# Side-chain changes in a nanobody against a metallo-beta-lactamase domain protein

The target was a metallo-beta-lactamase domain-containing protein, and the sequence used may represent just one domain of it. The site was a surface of strands, bordered by loops and a short stretch of helix.

Target sequence: MRRDPTVLFDNGSHKCLCFDSLVTGDGVQSNQFLIIDHDEYLLLDPGGDLTYTPLSLELSRHIPLQDLTYIFASHQDPDIIAALDKWLLHTRAQVICSKLWARFLPHLTAGYLSISHNLSVFERIIPLPDRGQSFRLGQCTLMAVPAHFLHSVGNFQLYDSVSRILFSGDMGASLVDDAAPVENFEAHMPSMECFHRRYMACNKACRLWAGMVREMNVAMIVPQHGRPFASPPVIKAFLDWIETLECGIDLMTQEDYRLPA

Starting binder, a 123-residue nanobody (VHH): EVQLVESGGGLVQPGGSLRLSCAASGFGDFSSLNIGWVRRAPGKGEELVAYIRVRRGRTWYADSVKGRFTISADISKNTAYLQMNSLRVEDTAVYYCARARLFVDDLDAYDYWGQGTLVTVSS

Predicted starting complex, target first:
């Protein structure tokens, strides 16, 4: 059954849409986001082969899909970008990713190169430097901001200056079937803790990220999974929590690095 | 090999007009390019004055030239243009055509540059 996307923001010329629940069966569910500004379109984290067909059909109801302006890949995971060759074949989009993954993503493009008769995908992939980049979509400014080691070594998040939404990827993700904004951070924290403790690289990365986000004018943090943070007190509580979180390598000792029995 | 080649510079009186051209070659699909015009005036740094996303013709202009300059592109000729009207002495500069991978006003994102063409506005 087709689901209508969630409207995260709409002021008439600028719109942010969330597409969820496109994966059936045992695959990892993730959100896909579309940002529209006037006649330009950015698809954030389009997903893998499990999401391509339902997502492409649903997007065609909202935009002229062939004219997609950008695909933004926050990182390299299969549930983020594994269907790359289909997107390159059926759209004119330029693909934005970390420079760390720019030479790896072409391994996903053999079908595209064969069918399109192109010799290289180089002109379709835009590598970002580690510091990130602000750029325009339509008449608005978007910012690719660093989230390295949270959890991918080459990880970006996308900030939309019009809606003031930070699309935070896995930062703030919760393992719940609820999309309603978080109202009580302390009650919500258990649904995030195990994931963040295992997947985020270390507390230092979390502190650096939180410091950057406090300098931003963020109205909402929207993770790739679960519930968003949509109020100043909840955003502050999340940042305070993540800033003190011991995670990843912080939790490991030599016992985790032993030869298996 | 990729190239951007500017032409159309010259000497013009204040209030006059010039049209600069930027011919692109070797980039593959011209319609996928973002082309900017950057100027360097004597004793000053570089200023991005206009840029265009060729595919849909979306444009941006610096406040210093807004209303006087028009950027455009002709896909059939692989060429971008800068129409400069109501020229002023302070518009005197070398004008460079440049390509960015993103639609941006950050000069560090421009990875191919032409040789430049001189525009002199004087009485």
């Amino acid at each position: 059954m087709r689901r209508d996307p969630t409207v995260l923001f709409d002021n008439g010329s600028h719109k942010c849409l969330c597409f969820d629940s496109l994966v059936t069966g045992d695959g990892v569910q993730s959100n896909q986001f579309l940002i529209i500004d006037h006649d330009e379109y950015l698809l954030l984290d389009p997903g893998g082969d499990l999401t391509y067909t339902p997502l492409s059909l649903e997007l065609s109801r909202h935009i002229p899909l062939q004219d997609l302006t950008y695909i933004f890949a926050s990182h390299q995971d299969p549930d983020i970008i594994a269907a790359l060759d289909k997107w390159l074949l059926h759209t004119r989009a330029q693909v934005i990713c970390s420079k760390l993954w720019a030479r790896f993503l072409p391994h996903l493009t053999a079908g595209y190169l064969s069918i399109s008769h192109n010799l290289s995908v180089f002109e379709r992939i835009i590598p970002l430097p580690d510091r990130g980049q602000s750029f325009r979509l339509g008449q608005c400014t978007l910012m690719a901001v660093p989230a390295h080691f949270l959890h991918s070594v080459g990880n970006f998040q996308l900030y939309d200056s019009v809606s003031r939404i930070l699309f935070s990827g896995d930062m703030g993700a919760s393992l719940v079937d609820d999309a309603a904004p978080v109202e009580n951070f302390e009650a919500h924290m258990p649904s995030m803790e195990c994931f963040h403790r295992r997947y985020m690289a270390c507390n230092k990365a979390c502190r650096l990220w939180a410091g950057m986000v406090r300098e931003m004018n963020v109205a909402m943090i929207v993770p790739q999974h679960g519930r968003p943070f949509a109020s100043p007190p909840v955003i502050k509580a999340f940042l305070d929590w993540i800033e003190t979180l011991e995670c990843g390598i912080d939790l490991m000792t030599q016992e985790d690095y032993r030869l298996p029995a | 090999e990729v190239q951007l080649v500017e032409s159309g510079g010259g000497l013009v009186q204040p209030g006059g007009s010039l049209r600069l051209s930027c011919a692109a070659s070797g980039f593959g699909d011209f319609s996928s390019l973002n082309i900017g015009w950057v100027r360097r005036a004597p004793g000053k740094g570089e200023e991005l004055v206009a840029y265009i996303r060729v595919r849909r013709g979306r444009t941006w202009y610096a406040d210093s030239v807004k209303g006087r300059f028009t950027i455009s592109a002709d896909i059939s000729k692989n060429t971008a243009y800068l129409q400069m009207n109501s020229l002023r002495v302070e518009d005197t500069a070398v004008y460079y055509c440049a390509r960015a991978r993103l639609f941006v006003d950050d000069l560090d994102a421009y990875d191919y540059w032409g040789q430049g063409t001189l525009v002199t506005v004087s009485s």

Residues are numbered sequentially along each chain, with no antibody numbering scheme. The target's strands presented Tyr70, Ile96, Ile126 and Phe135 alongside polar Gln94, Gln133 and Arg136. The site also held acidic Asp39, Glu40 and Asp67, basic Arg92, and the helical pair Glu123 and Arg124.

All structures and binding effects described here were computed and would need confirmation by experiment. Each variant added one change to the running best, initially the starting design, and was compared with it.

## F103Y

The F103Y variant's predicted affinity for the target decreased. In the binder's third complementarity-determining region (CDR3), Phe103 had rested against target Arg136, while its backbone hydrogen-bonded to target Tyr70 and the Arg136 backbone. Tyrosine added only a hydroxyl, yet the variant could not be placed reliably on the target. The hydroxyl may have lacked room or a partner, and Phe103 stayed.

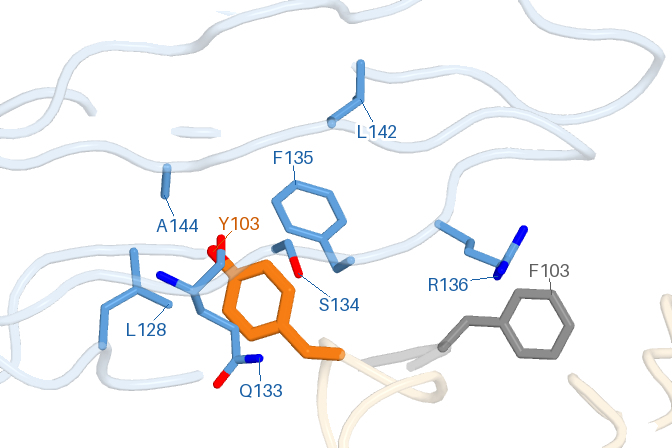
F103Y laid onto the earlier design's pose, with the old side chain gray, the new one orange, and target residues including Phe135 and Arg136 blue. Here and below, any dashes link polar atoms that lie close in one sampled model; the discussion ignores those that don't recur across predictions.

## L33Q

The L33Q change was predicted to leave the nanobody better able to bind. Neither leucine nor glutamine at this CDR1 position touched the target consistently, so direct contacts did not explain the gain. Elsewhere, binder Arg55 acquired a salt bridge to target Asp67, suggesting an indirect effect on the loops. Gln33 was carried forward.

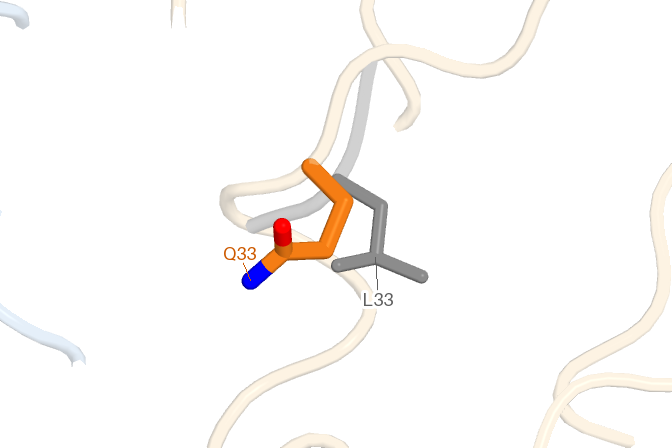
L33Q in close-up, with no target residue near enough to be drawn.

## D29R

For D29R, the computed binding result was a large loss relative to the running best. Asp29 in the binder's CDR1 had formed a salt bridge with target Arg92. With arginine there, no dependable pose emerged, plausibly because attraction had turned into repulsion between two positive charges. Asp29 was retained.

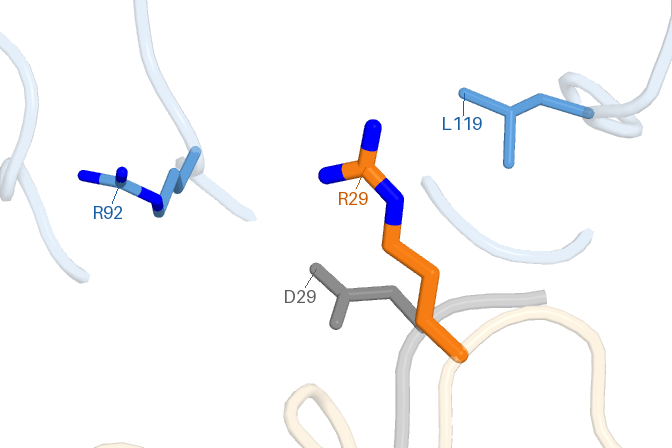
D29R shown with target Arg92 and Leu119.

## R58A

The R58A variant was dropped, as it was predicted to bind worse. Arg58 in the binder's CDR2 had paired with target Asp39 and lain against Gly138. Alanine only grazed target Glu40 and Gly138. This acidic edge probably rewarded arginine's charge and reach, both of which a methyl group lacks.

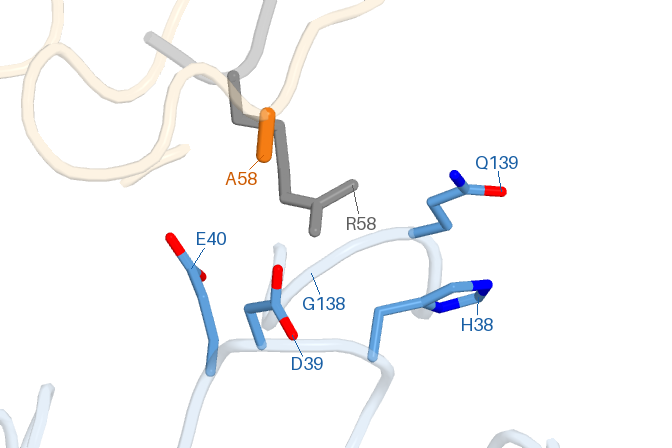
R58A shown with target Asp39, Glu40 and Gly138.

## R101W

Modelled engagement of the target by the R101W variant waned sharply. Arg101 in the binder's CDR3 had hydrogen-bonded to target Gln94 and the backbones of Glu123 and Ile125, while leaning on Ile126. The tryptophan variant found no convincing placement. A rigid ring with one hydrogen-bond donor presumably could not replace a flexible side chain with several, and Arg101 remained.

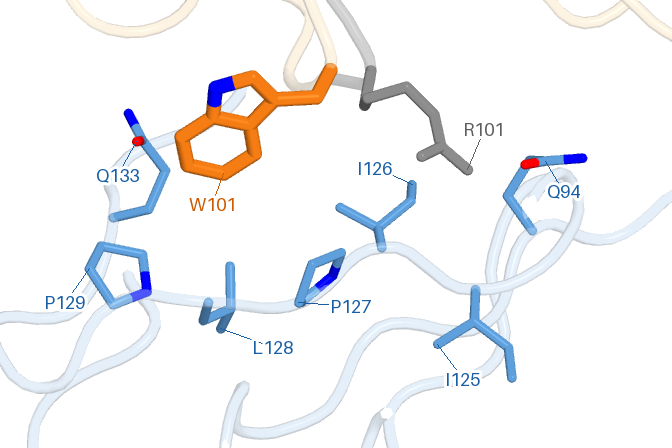
R101W superimposed on the earlier design's pose, with target Gln94, Ile125 and Ile126.

## S32L

S32L was a large gain for predicted binding. Ser32 in the binder's CDR1 had merely brushed target Gln94, whereas leucine packed against both Gln94 and Glu123. Polar residues have carbon-rich stems, which likely offered leucine a useful surface.

Target Glu123 also gained hydrogen bonds with binder Gln33 and the backbone of binder Asp29, and binder Arg58 settled against target Glu40. The running best now carried L33Q and S32L.

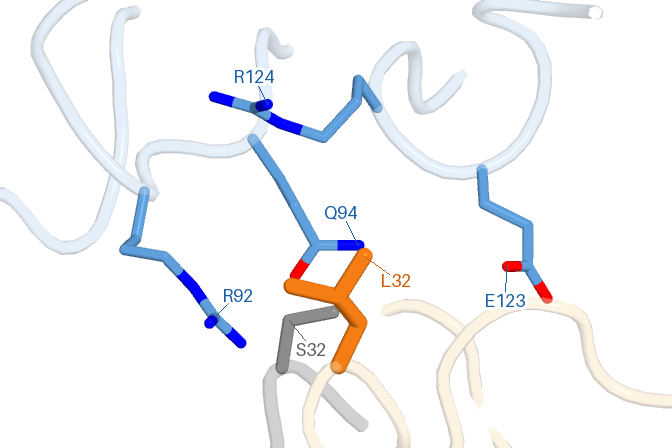
S32L shown with target Arg92, Gln94, Glu123 and Arg124.

## L32K

The L32K variant's computed affinity fell steeply. Binder Leu32 had nestled against target Gln94 and Glu123, but lysine left the binding arrangement uncertain. Its unbranched chain may have fitted poorly, and its charge may have been unwelcome near target Arg92 and Arg124. Leu32 stayed.

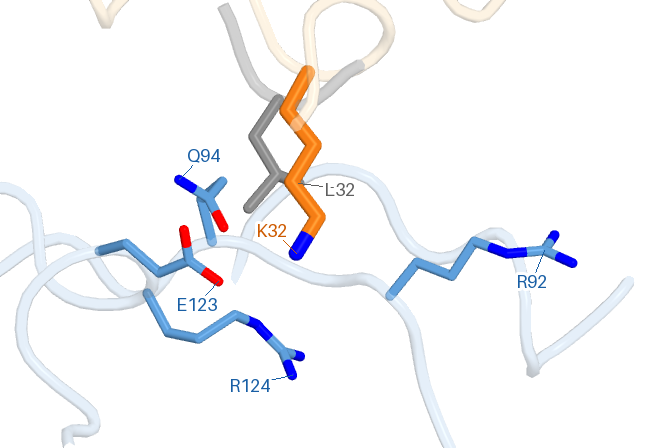
L32K shown with target Arg92, Gln94, Glu123 and Arg124.

## R55K

The R55K change was predicted to leave the nanobody less able to bind. Arg55 in the binder's CDR2 had hydrogen-bonded to the backbone of target Leu68 and packed against Arg92 despite their like charges. Lysine made a salt bridge with target Asp67 but lost both earlier contacts, while staying near the charge of Arg92.

Packing also disappeared between binder Leu32 and target Glu123, and between binder Arg58 and target Glu40, as did binder Phe103's backbone hydrogen bond to target Tyr70. The salt bridge apparently could not repay these losses, and Arg55 was kept.

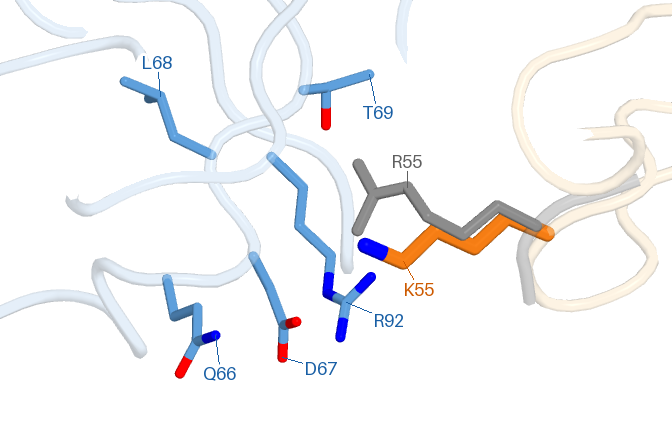
R55K shown with target Asp67, Leu68 and Arg92.

## R56T

For R56T, the computed binding result was a gain over the running best. Arg56 in the binder's CDR2 had formed salt bridges with target Asp39 and Asp67, while threonine scarcely reached target Glu40. Those contacts alone would have suggested a loss. However, neighbouring binder Arg55 gained a hydrogen bond to the backbone of target Asp67, so a smaller residue may have let this arginine-rich loop sit better. Thr56 was carried forward.

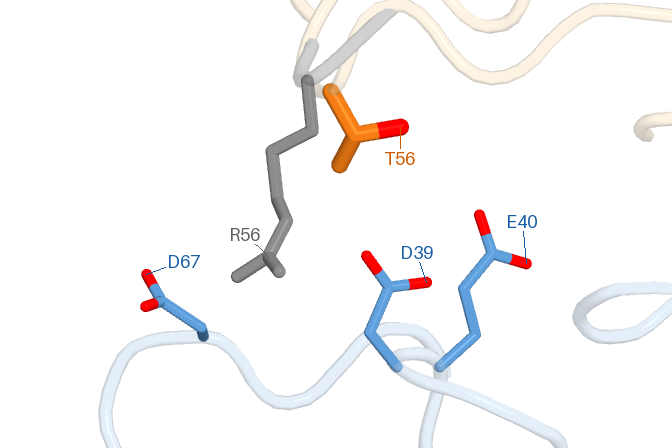
R56T shown with target Asp39, Glu40 and Asp67.

## R101G

The R101G variant was dropped, with far worse predicted binding. Glycine removed the side chain through which binder Arg101 had bonded to the backbones of target Glu123 and Ile125 and contacted Ile126. No trustworthy pose remained. Since both tryptophan and glycine fared badly, the position probably depended on arginine's particular reach and hydrogen bonding.

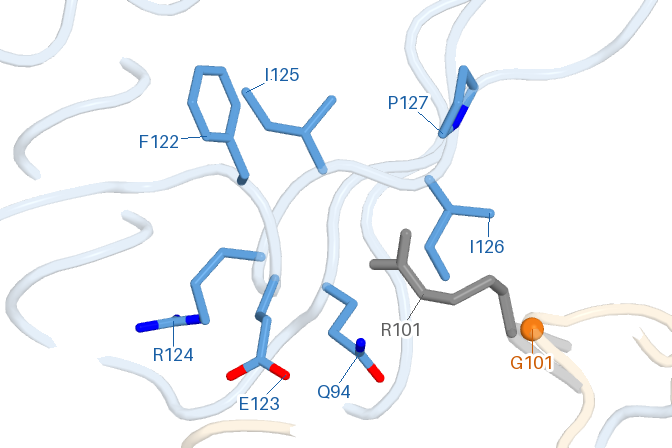
R101G laid onto the earlier design's pose, with target Glu123, Ile125 and Ile126.

## G28I

Modelled engagement by the G28I variant persisted essentially unchanged. Gly28 in the binder's CDR1 had hydrogen-bonded through its backbone to target Glu123. Isoleucine kept that bond and added packing against the same residue, while binder Leu32 gained a backbone hydrogen bond to target Gln94. The extra contacts brought no clear benefit, so the running best kept Gly28.

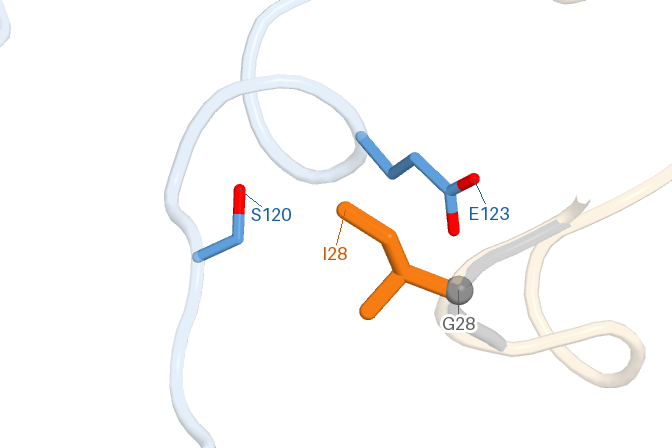
G28I shown with target Ser120 and Glu123.

## L32I

L32I was a large loss for predicted binding. In the running best, Leu32 lay against target Gln94, Glu123 and Arg124. Isoleucine retained only the Gln94 contact, although binder Arg101 gained packing against target Glu123. The two side chains are isomers, so shape was the likely cause: branching nearer the backbone seemed to keep isoleucine from filling the same space. Leu32 was retained.

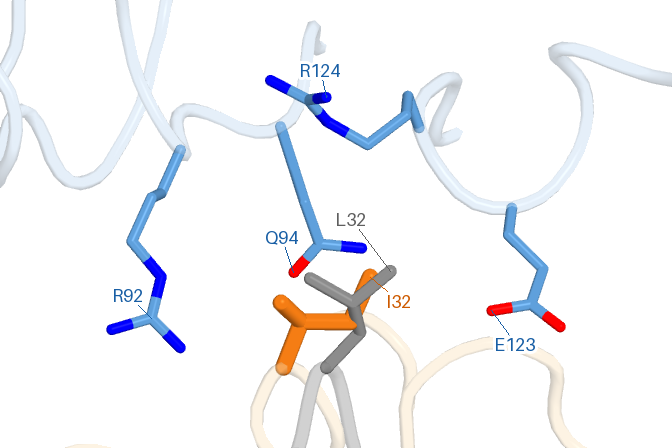
L32I shown with target Arg92, Gln94, Glu123 and Arg124.

## G28K

The G28K variant's predicted affinity was roughly maintained. Binder Lys28 preserved glycine's backbone hydrogen bond to target Glu123 without forming a salt bridge, and binder Arg55 lost its bond to the backbone of target Asp67. Glycine, isoleucine and lysine performed alike, suggesting that this position acted mainly through its backbone. Gly28 stayed.

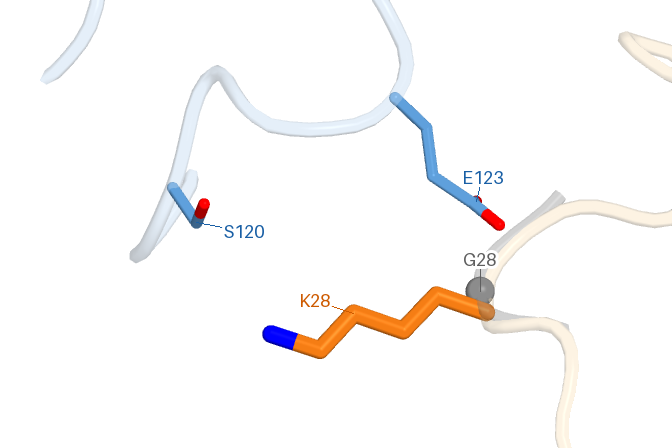
G28K shown with target Ser120 and Glu123.

## L102Q

The L102Q change was predicted to leave the nanobody far less able to bind. Leu102 in the binder's CDR3 had sat among target Tyr70, Ile96, Ile126, Gln133 and Phe135. Glutamine still touched Ile126 and Phe135 and hydrogen-bonded to Gln133, but lost Tyr70 and Ile96.

Hydrogen bonds to the target backbone also vanished, from binder Arg55 to Asp67 and Arg92, and from binder Arg101 to Glu123. A polar amide probably suited this largely hydrophobic patch poorly, and Leu102 remained.

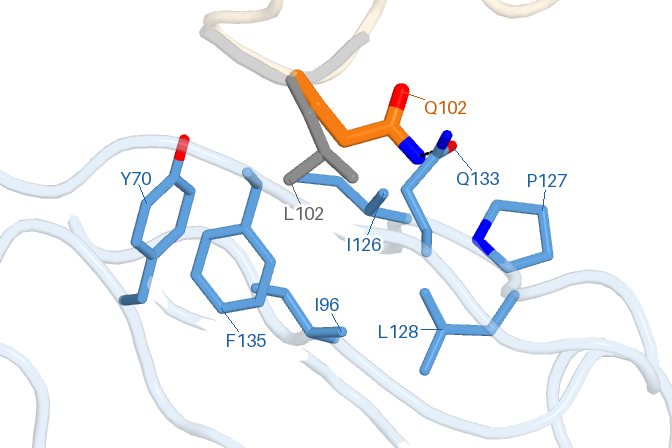
L102Q shown with target Tyr70, Ile96, Ile126, Gln133 and Phe135.

## The overall best design

The best design combined S32L, L33Q and R56T. It was predicted to bind far better than the start, with a confidently modelled interface.

Final sequence: EVQLVESGGGLVQPGGSLRLSCAASGFGDFSLQNIGWVRRAPGKGEELVAYIRVRTGRTWYADSVKGRFTISADISKNTAYLQMNSLRVEDTAVYYCARARLFVDDLDAYDYWGQGTLVTVSS

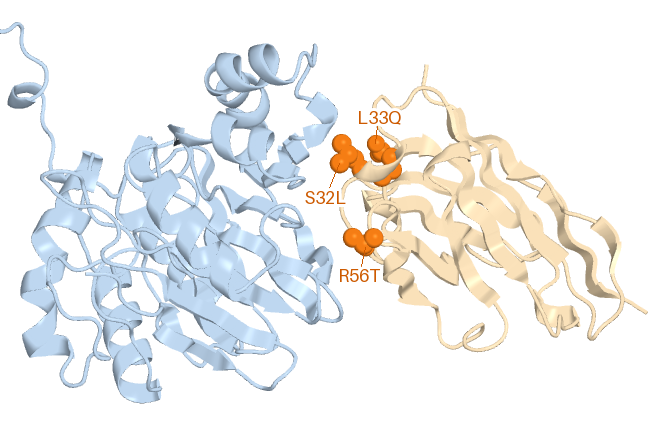
The whole final complex, with the target pale blue, the binder pale orange, and side chains that differ from the start as orange spheres.

## What this target wants from a binder

In the binder's CDR3, the predictions favored arginine at 101 to bond with the target backbone, leucine at 102 to cover the hydrophobic patch, and phenylalanine at 103 against target Arg136. In CDR1, they favored leucine at 32 against target Gln94, Glu123 and Arg124, with aspartate at 29 and glutamine at 33, while position 28 was tolerant. In CDR2, they favored arginines at 55 and 58 facing the target's loops and acidic edge, but the smaller threonine at 56.

The predictions argued most strongly against positive charge at binder positions 29 or 32, isoleucine's branching at 32, tryptophan or glycine at 101, and a polar amide at 102. They also disfavored alanine at 58, and even the conservative swaps to lysine at 55 and tyrosine at 103.